The surface this antibody covers on a DUF3006 domain-containing protein is mostly strand, with some loop and a little helix. It mixes aromatic side chains and valines with many acidic groups.

Target sequence: MEIKVGQYYALESTEEGSTEVNIIKILPNKPNMLDVFVCTETLYIKDGQVCDLYTNDWVKDSIQREATESEIQLFKNTREKMSDLKSYGELVSSE

Starting antibody Fv: VH: EVQLVQSGAEVKKPGSSVKVSCKASGGTFYYSVISWVRQAPGQGLEWMGGIFLGFGRINYAQKFQGRVTITADESTSTAYMELSSLRSEDTAVYYCARIEITDDGVQPASWGQGTLVTVSS VL: NFMLTQPHSVSESPGKTVTISCTRSSGKIKHYLVYWYQQRPGSAPTTVIYRNDKRPSGVPDRFSGSIDSSSNSASLTISGLKTEDEADYYCQSLNLDKVRSVFGGGTKLTVL

This is the structural model for those sequences.
């Protein structure tokens, strides 16, 4: 599977009955990063619940599939909500 | 070829600590996952924890959480595992294992020769 | 916690084929990297299969690995068995990104 900047992919795992899904958007690699790694913005989902949206690096070989259209939409909706909340938080607090 | 050379055998008393070293040669240490795996006499392989400098990540098996500390020194290409509050059940051969990540992807594991740690009163 | 289950022992005659299973109790095995190790008495393990089905340089092509999603298992297959194949074999399931791993309990292969 060819990994392209700006495209969306997924990683899944299930341990102890808990399912984790990470929906990732590929970002440009950092300077001097090997091409076998990817820089991403990652939507972390545990047991169907959105838990976090953050930047994270992954090994390319760990990427399992392309994201679905509904997963991409969930990512985009969450990104918009988190951006609104973060902007409000920065206006009323620091860091 | 990738080689891993570990420090020599140790005899320890219960309640003390041991620190085992693992010097890597060949390949890129920064983009290597170094794991510590032990094997008690007559038993199987047991993963204790690992370190990946490339992502700045350290993780420990739950069984050893709070007793094990894994560190690495990139300048000497050496990883360390320290196990504290030793018990007789900790008598085992301790291995380091290395999985390098290269432009060709994730590589086969290389293993150190093992370090016998004997815990006896 | 999850487990990797291997048969305790397997045996087969020289020239025949043996398959050693490695079944994951929780989570999908295809979401992890599987490694297989051979260990002879008194020696460190050596890698015979990495990344599910790949052989390191120097490992004979009679060693092969596979993943079966329906049984949630990995398999190590050794064809054309030789007496020197008699050893303990361990599977390992690993998540490199989280630096997390687990080993199967090991399988003693007897060639007789």
């Amino acid at each position: 599977m060819e990994i392209k900047v700006g495209q969306y992919y997924a990683l899944e795992s299930t341990e102890e009955g808990s399912t984790e899904v990470n929906i990732i958007k590929i970002l440009p690699n950092k300077p001097n990063m090997l091409d076998v790694f990817v820089c991403t913005e990652t939507l972390y989902i545990k047991d169907g619940q959105v838990c976090d949206l953050y930047t994270n690096d992954w090994v390319k070989d760990s990427i399992q599939r392309e994201a679905t259209e509904s997963e991409i939409q969930l990512f985009k909706n969450t990104r918009e909500k988190m951006s609104d909340l973060k902007s409000y938080g920065e206006l009323v607090s620091s860091e | 070829e990738v080689q891993l050379v570990q420090s020599g055998a140790e005899v320890k008393k219960p309640g003390s600590s041991v620190k085992v070293s693992c010097k890597a040669s060949g390949g890129t240490f920064y983009y290597s996952v170094i794991s510590w795996v032990r094997q008690a006499p007559g038993q199987g392989l047991e993963w204790m924890g690992g370190i990946f400098l490339g992502f700045g990540r350290i993780n420990y098996a739950q069984k050893f959480q709070g007793r094990v500390t894994i560190t690495a020194d990139e300048s000497t290409s050496t990883a360390y595992m320290e196990l504290s509050s030793l018990r007789s059940e900790d008598t085992a051969v301790y291995y380091c294992a290395r999985i390098e990540i290269t432009d060709d992807g994730v590589q086969p594991a290389s293993w150190g020769q093992g370090t016998l740690v004997t815990v006896s009163s | 916690n999850f487990m990797l289950t291997q048969p305790h022992s397997v045996s087969e005659s020289p020239g025949k084929t043996v398959t050693i299973s490695c079944t994951r109790s929780s989570g999908k095995i295809k979401h992890y990297l599987v490694y297989w190790y051979q260990q002879r008495p008194g020696s460190a393990p050596t890698t015979v299969i990495y990344r599910n089905d790949k052989r390191p340089s120097g490992v004979p092509d009679r060693f092969s690995g596979s993943i079966d999603s329906s049984s949630n298992s990995a398999s190590l297959t050794i064809s054309g068995l030789k007496t020197e194949d008699e050893a303990d074999y361990y599977c390992q399931s690993l998540n490199l990104d989280k630096v997390r791993s687990v080993f199967g309990g090991g399988t003693k292969l007897t060639v007789l």

Binder residues carry H: or L: for the heavy or light chain and are numbered sequentially along each; target residues have no prefix. All structures and binding outcomes here come from computation, not measurement.

## Step 1: H:54

H:G54 in CDR-H2 has no steady contact with the target. What follows from G to Y at position H:54?

Computed binding goes up sharply, and this variant becomes the current lead. The tyrosine lies against F37 and D57 and hydrogen-bonds to D57. Its ring probably fills space that glycine leaves empty, while its hydroxyl suits the acid.

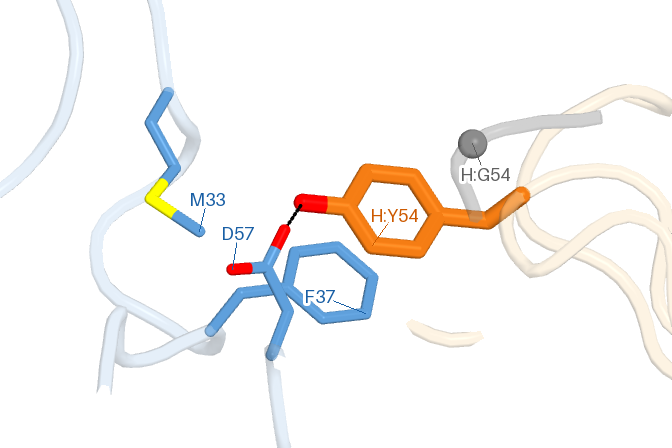
G to Y at position H:54, with the old residue gray, the new one orange, and target M33, F37 and D57 blue. Dashes in these pictures mark polar contacts in a single prediction; some don't hold up in repeat predictions, and the text doesn't count them.

## Step 2: L:95

L:N95 only grazes S13. On such an acidic target, how does N to R at position L:95 fare?

It ranks lower and is dropped. The arginine brushes several residues, including E12, without forming a salt bridge, and hydrogen bonds to T14 and D61 disappear elsewhere. Its bulk may unsettle neighboring loops.

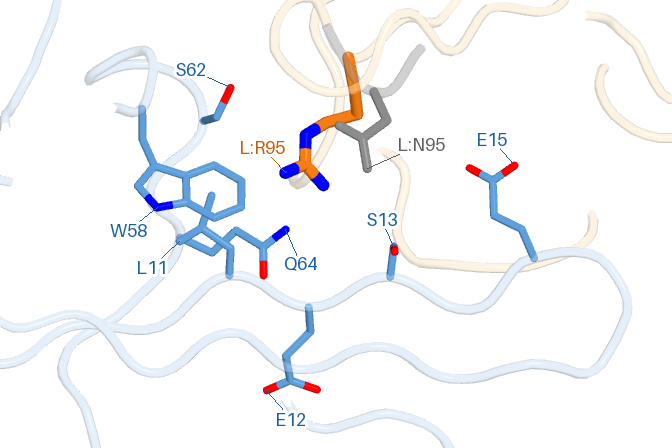
N to R at position L:95, near target E12, S13, W58 and S62.

## Step 3: L:31 and L:97

L:H31 contacts E12 and Q64, while L:D97 rests on W58 and V59, hydrogen-bonding to S62 and the V59 backbone. What about H to N at position L:31 with D to L at position L:97?

The pair underperforms in silico and is set aside. The asparagine still reaches E12 and Q64, but the leucine cannot make the aspartate's hydrogen bonds. That loss is a plausible cause, though neither mutation is tested alone.

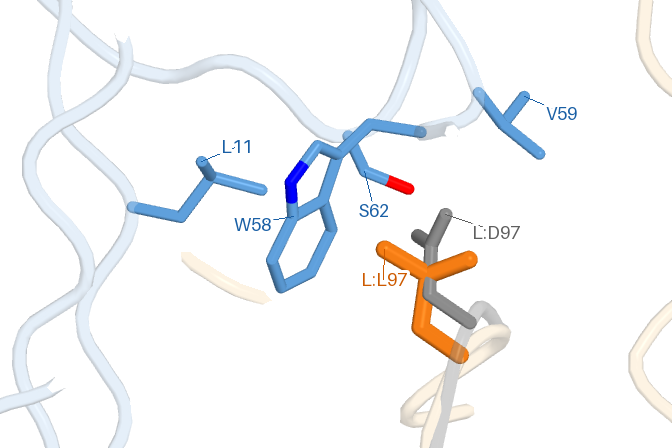
D to L at position L:97, beside target W58, V59 and S62.

## Step 4: H:101

H:I101 in CDR-H3 sits against V36 and F37. Does I to L at position H:101 matter?

The mutation is expected to help and joins the current lead. Leucine keeps both partners and adds V59, while H:D103 gains a hydrogen bond to the D35 backbone. Branching farther from the main chain seems to fit this hydrophobic patch better.

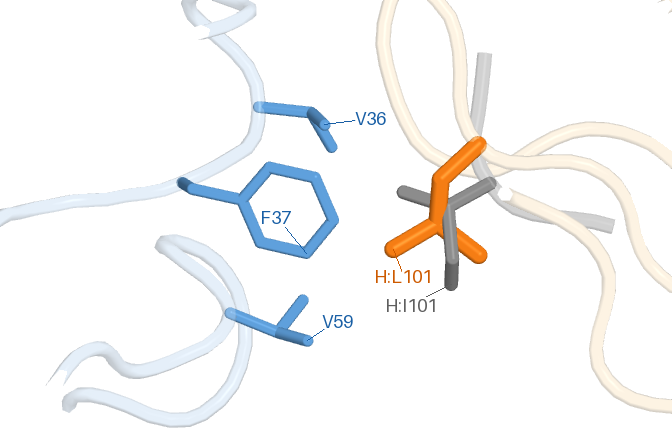
I to L at position H:101, with target V36, F37 and V59.

## Step 5: H:106 and L:31

H:V106 leans on D61, and L:H31 touches E12 and now hydrogen-bonds to Q64 through its side chain. What comes of V to I at position H:106 plus H to Y at position L:31?

The ranking stays about level, so neither is kept. The isoleucine adds contact with V59; the tyrosine retains E12 and Q64 but loses that side-chain bond. Both sites apparently have some spare room.

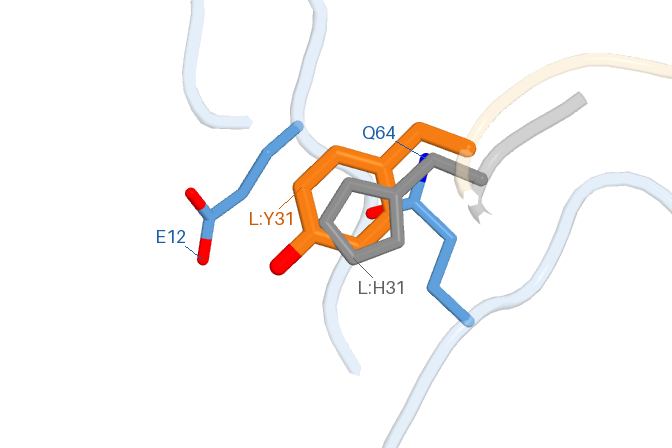
H to Y at position L:31, beside target E12 and Q64.

## Step 6: H:102

H:T102 scarcely reaches L34 and V36. What does a large ring do here, with T to W at position H:102?

Computed binding is essentially unchanged, and threonine stays. Although neighboring H:D103 gains contacts with D35 and V36, the tryptophan only skims V36 and probably buries little surface.

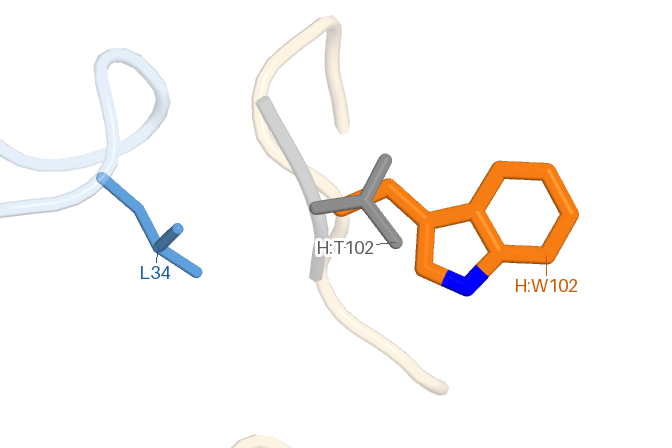
T to W at position H:102, near target L34.

## Step 7: L:94

L:L94 in CDR-L3 makes no lasting target contact. Where does L to F at position L:94 rank?

It about ties with the current lead and is not kept. Phenylalanine finds no partner either, which likely explains the result.

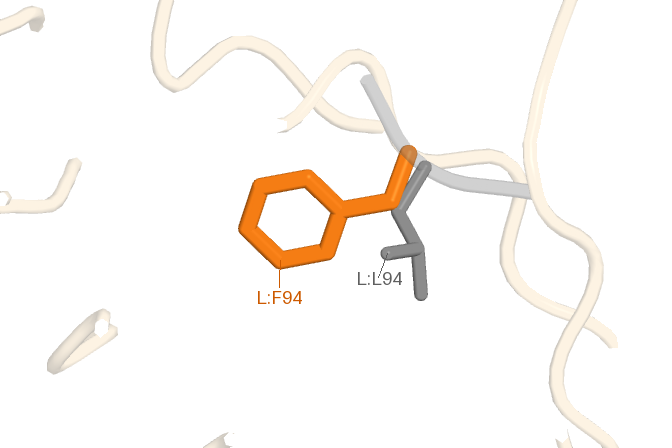
L to F at position L:94, with no target residue close enough to draw.

## Step 8: L:33

L:L33 makes only glancing contact with D61. How does the design respond to L to Y at position L:33?

Predicted binding holds steady, and leucine remains. The tyrosine settles against D61 and S62 and hydrogen-bonds to S62, so the contacts do not explain the absence of a gain.

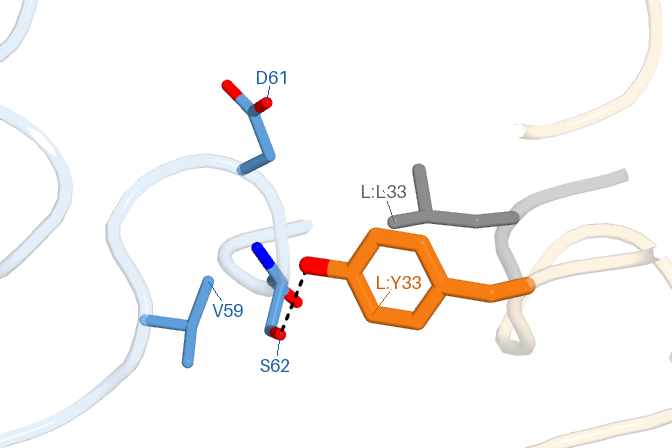
L to Y at position L:33, with target V59, D61 and S62.

## Step 9: L:31 and L:98

L:H31 meets E12 and Q64, and L:K98 forms a salt bridge with E20. What happens with H to L at position L:31 and K to H at position L:98?

Together they are expected to hurt, and both are discarded. The leucine keeps its neighbors but lacks the side-chain bond to Q64, while the new histidine trades the salt bridge for contact with W58. Losing a positive charge beside an acid may be costly, but either mutation could be responsible.

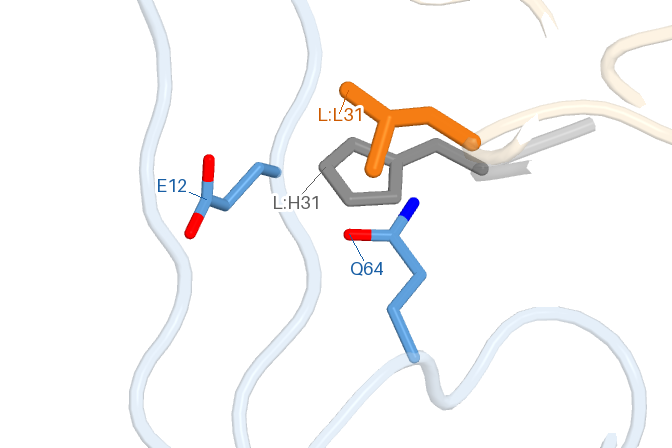
H to L at position L:31, beside target E12 and Q64.

## Step 10: H:102

H:T102 lies just within reach of L34 and V36. How does T to F at position H:102 compare?

It ranks about the same as the current lead, which stands. Like tryptophan, phenylalanine merely brushes V36, suggesting that a ring has little to grip here.

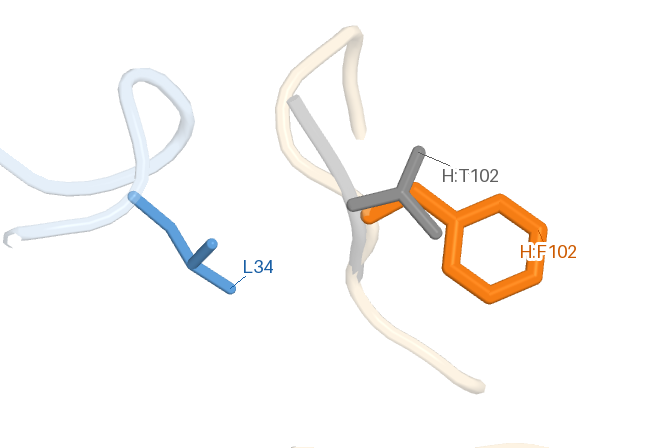
T to F at position H:102, near target L34.

## Step 11: L:31

With L:H31 still against E12 and Q64, what does H to Y at position L:31 do alone?

There is no clear computed change, so histidine stays. Tyrosine preserves the packing and a hydrogen bond from its own backbone to Q64. The lost side-chain bond therefore looks dispensable, at least when a ring remains.

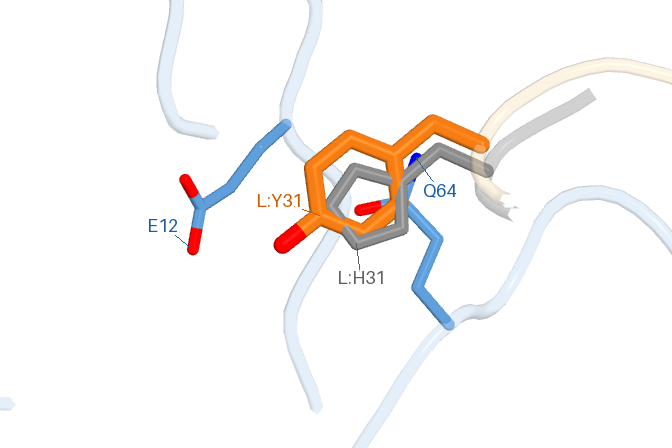
H to Y at position L:31, with target E12 and Q64.

## Step 12: H:31 and H:106

On the heavy chain, H:Y31 covers L34 and F37, and H:V106 touches D61. What is the effect of Y to V at position H:31 with V to H at position H:106?

Computed binding goes down steeply, and the pair is rejected. The valine still meets L34 and F37, and the histidine adds V59 and hydrogen bonds to D61, so the contacts offer no clear cause. Valine may cover the patch less fully, or histidine may be costly to bury.

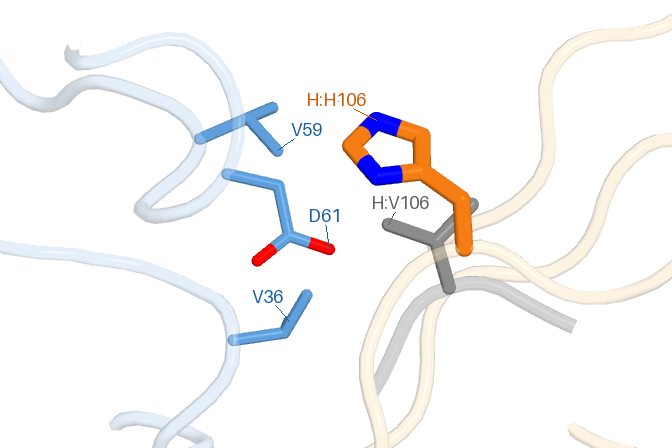
V to H at position H:106, with target V36, V59 and D61.

## Step 13: L:31

L:H31 presents a polar ring to E12 and Q64. What if it becomes nonpolar, through H to F at position L:31?

The variant performs much like the current lead in silico and is not adopted. Phenylalanine makes the same contacts as tyrosine, suggesting that various rings serve equally well.

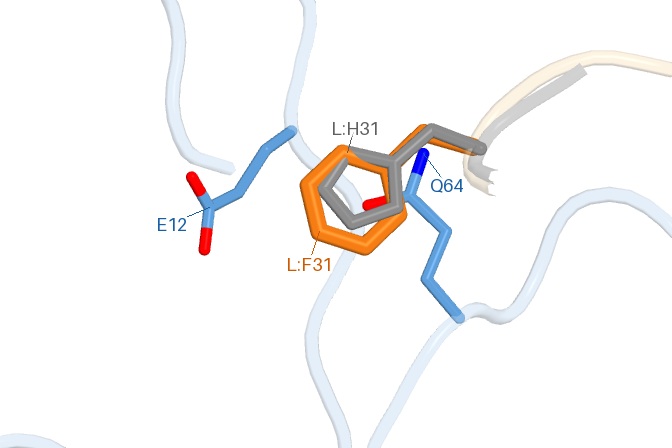
H to F at position L:31, beside target E12 and Q64.

## Step 14: L:96 and L:100

L:L96 touches V59, while L:R100 lies along E15 and forms a salt bridge with it. How do L to I at position L:96 and R to Y at position L:100 fare together?

The combination ranks higher and becomes the current lead. Isoleucine keeps V59, and tyrosine stays against E15 without the salt bridge. Hydrogen bonds appear from L:N95 to E15, L:R24 to the T14 backbone, and the H:V106 backbone to D61. The loops may seat better, though neither mutation can be credited separately.

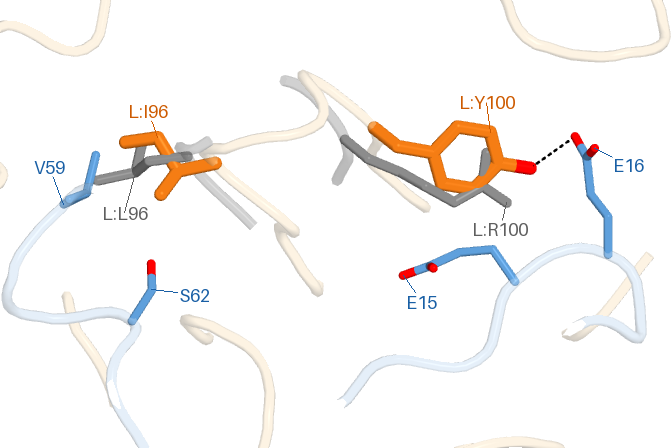
R to Y at position L:100 and L to I at position L:96, with target E15, E16, V59 and S62.

## Step 15: H:54 and H:105

H:Y54 rests on F37 and hydrogen-bonds to D57; H:G105 hardly meets V36 and D61. What results from Y to V at position H:54 and G to I at position H:105?

This variant underperforms in silico and is dropped. The valine loses D57 and only grazes F37, the isoleucine just skims V36, and H:F55 loses contact with W58 and V59. Removing the tyrosine is a likely cause, in line with step 1, though replacing glycine could also strain CDR-H3.

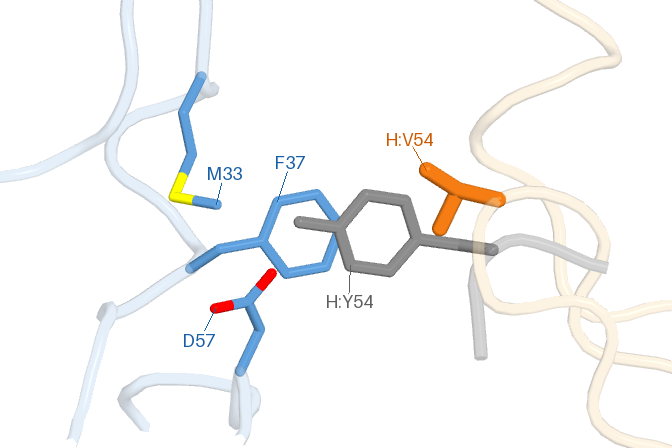
Y to V at position H:54, near target M33, F37 and D57.

## What does this target want?

The best design carries H:Y54, H:L101, L:I96 and L:Y100, and ranks far above the start in predicted binding.

Final sequence: VH: EVQLVQSGAEVKKPGSSVKVSCKASGGTFYYSVISWVRQAPGQGLEWMGGIFLYFGRINYAQKFQGRVTITADESTSTAYMELSSLRSEDTAVYYCARIELTDDGVQPASWGQGTLVTVSS VL: NFMLTQPHSVSESPGKTVTISCTRSSGKIKHYLVYWYQQRPGSAPTTVIYRNDKRPSGVPDRFSGSIDSSSNSASLTISGLKTEDEADYYCQSLNIDKVYSVFGGGTKLTVL

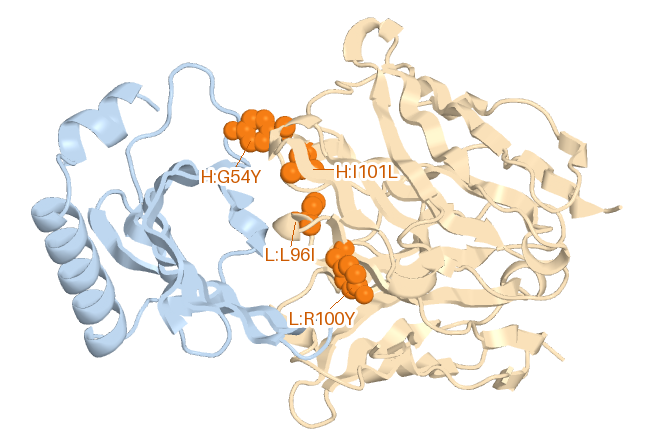
The final complex, with the target pale blue, the binder pale orange, and side chains that differ from the start as orange spheres.

The predictions favor aromatic cover around target F37, supplied by H:Y31, H:F52, H:Y54 and H:F55. The clearest evidence supports tyrosine at H:54, which also bonds to D57, and leucine at H:101, spanning V36, F37 and V59.

On the light chain, they favor L:I96 against V59 together with L:Y100 against E15. Paired mutations suggest keeping a hydrogen-bond acceptor at L:97 for S62 and the V59 backbone, and a positive charge at L:98 near E20. Histidine, tyrosine and phenylalanine all suit L:31.

Larger rings at H:102, L:33 and L:94 bring no predicted benefit. The computed results argue against arginine at L:95, despite the nearby acids, and against the combinations that shrink H:Y31 or H:Y54 to valine.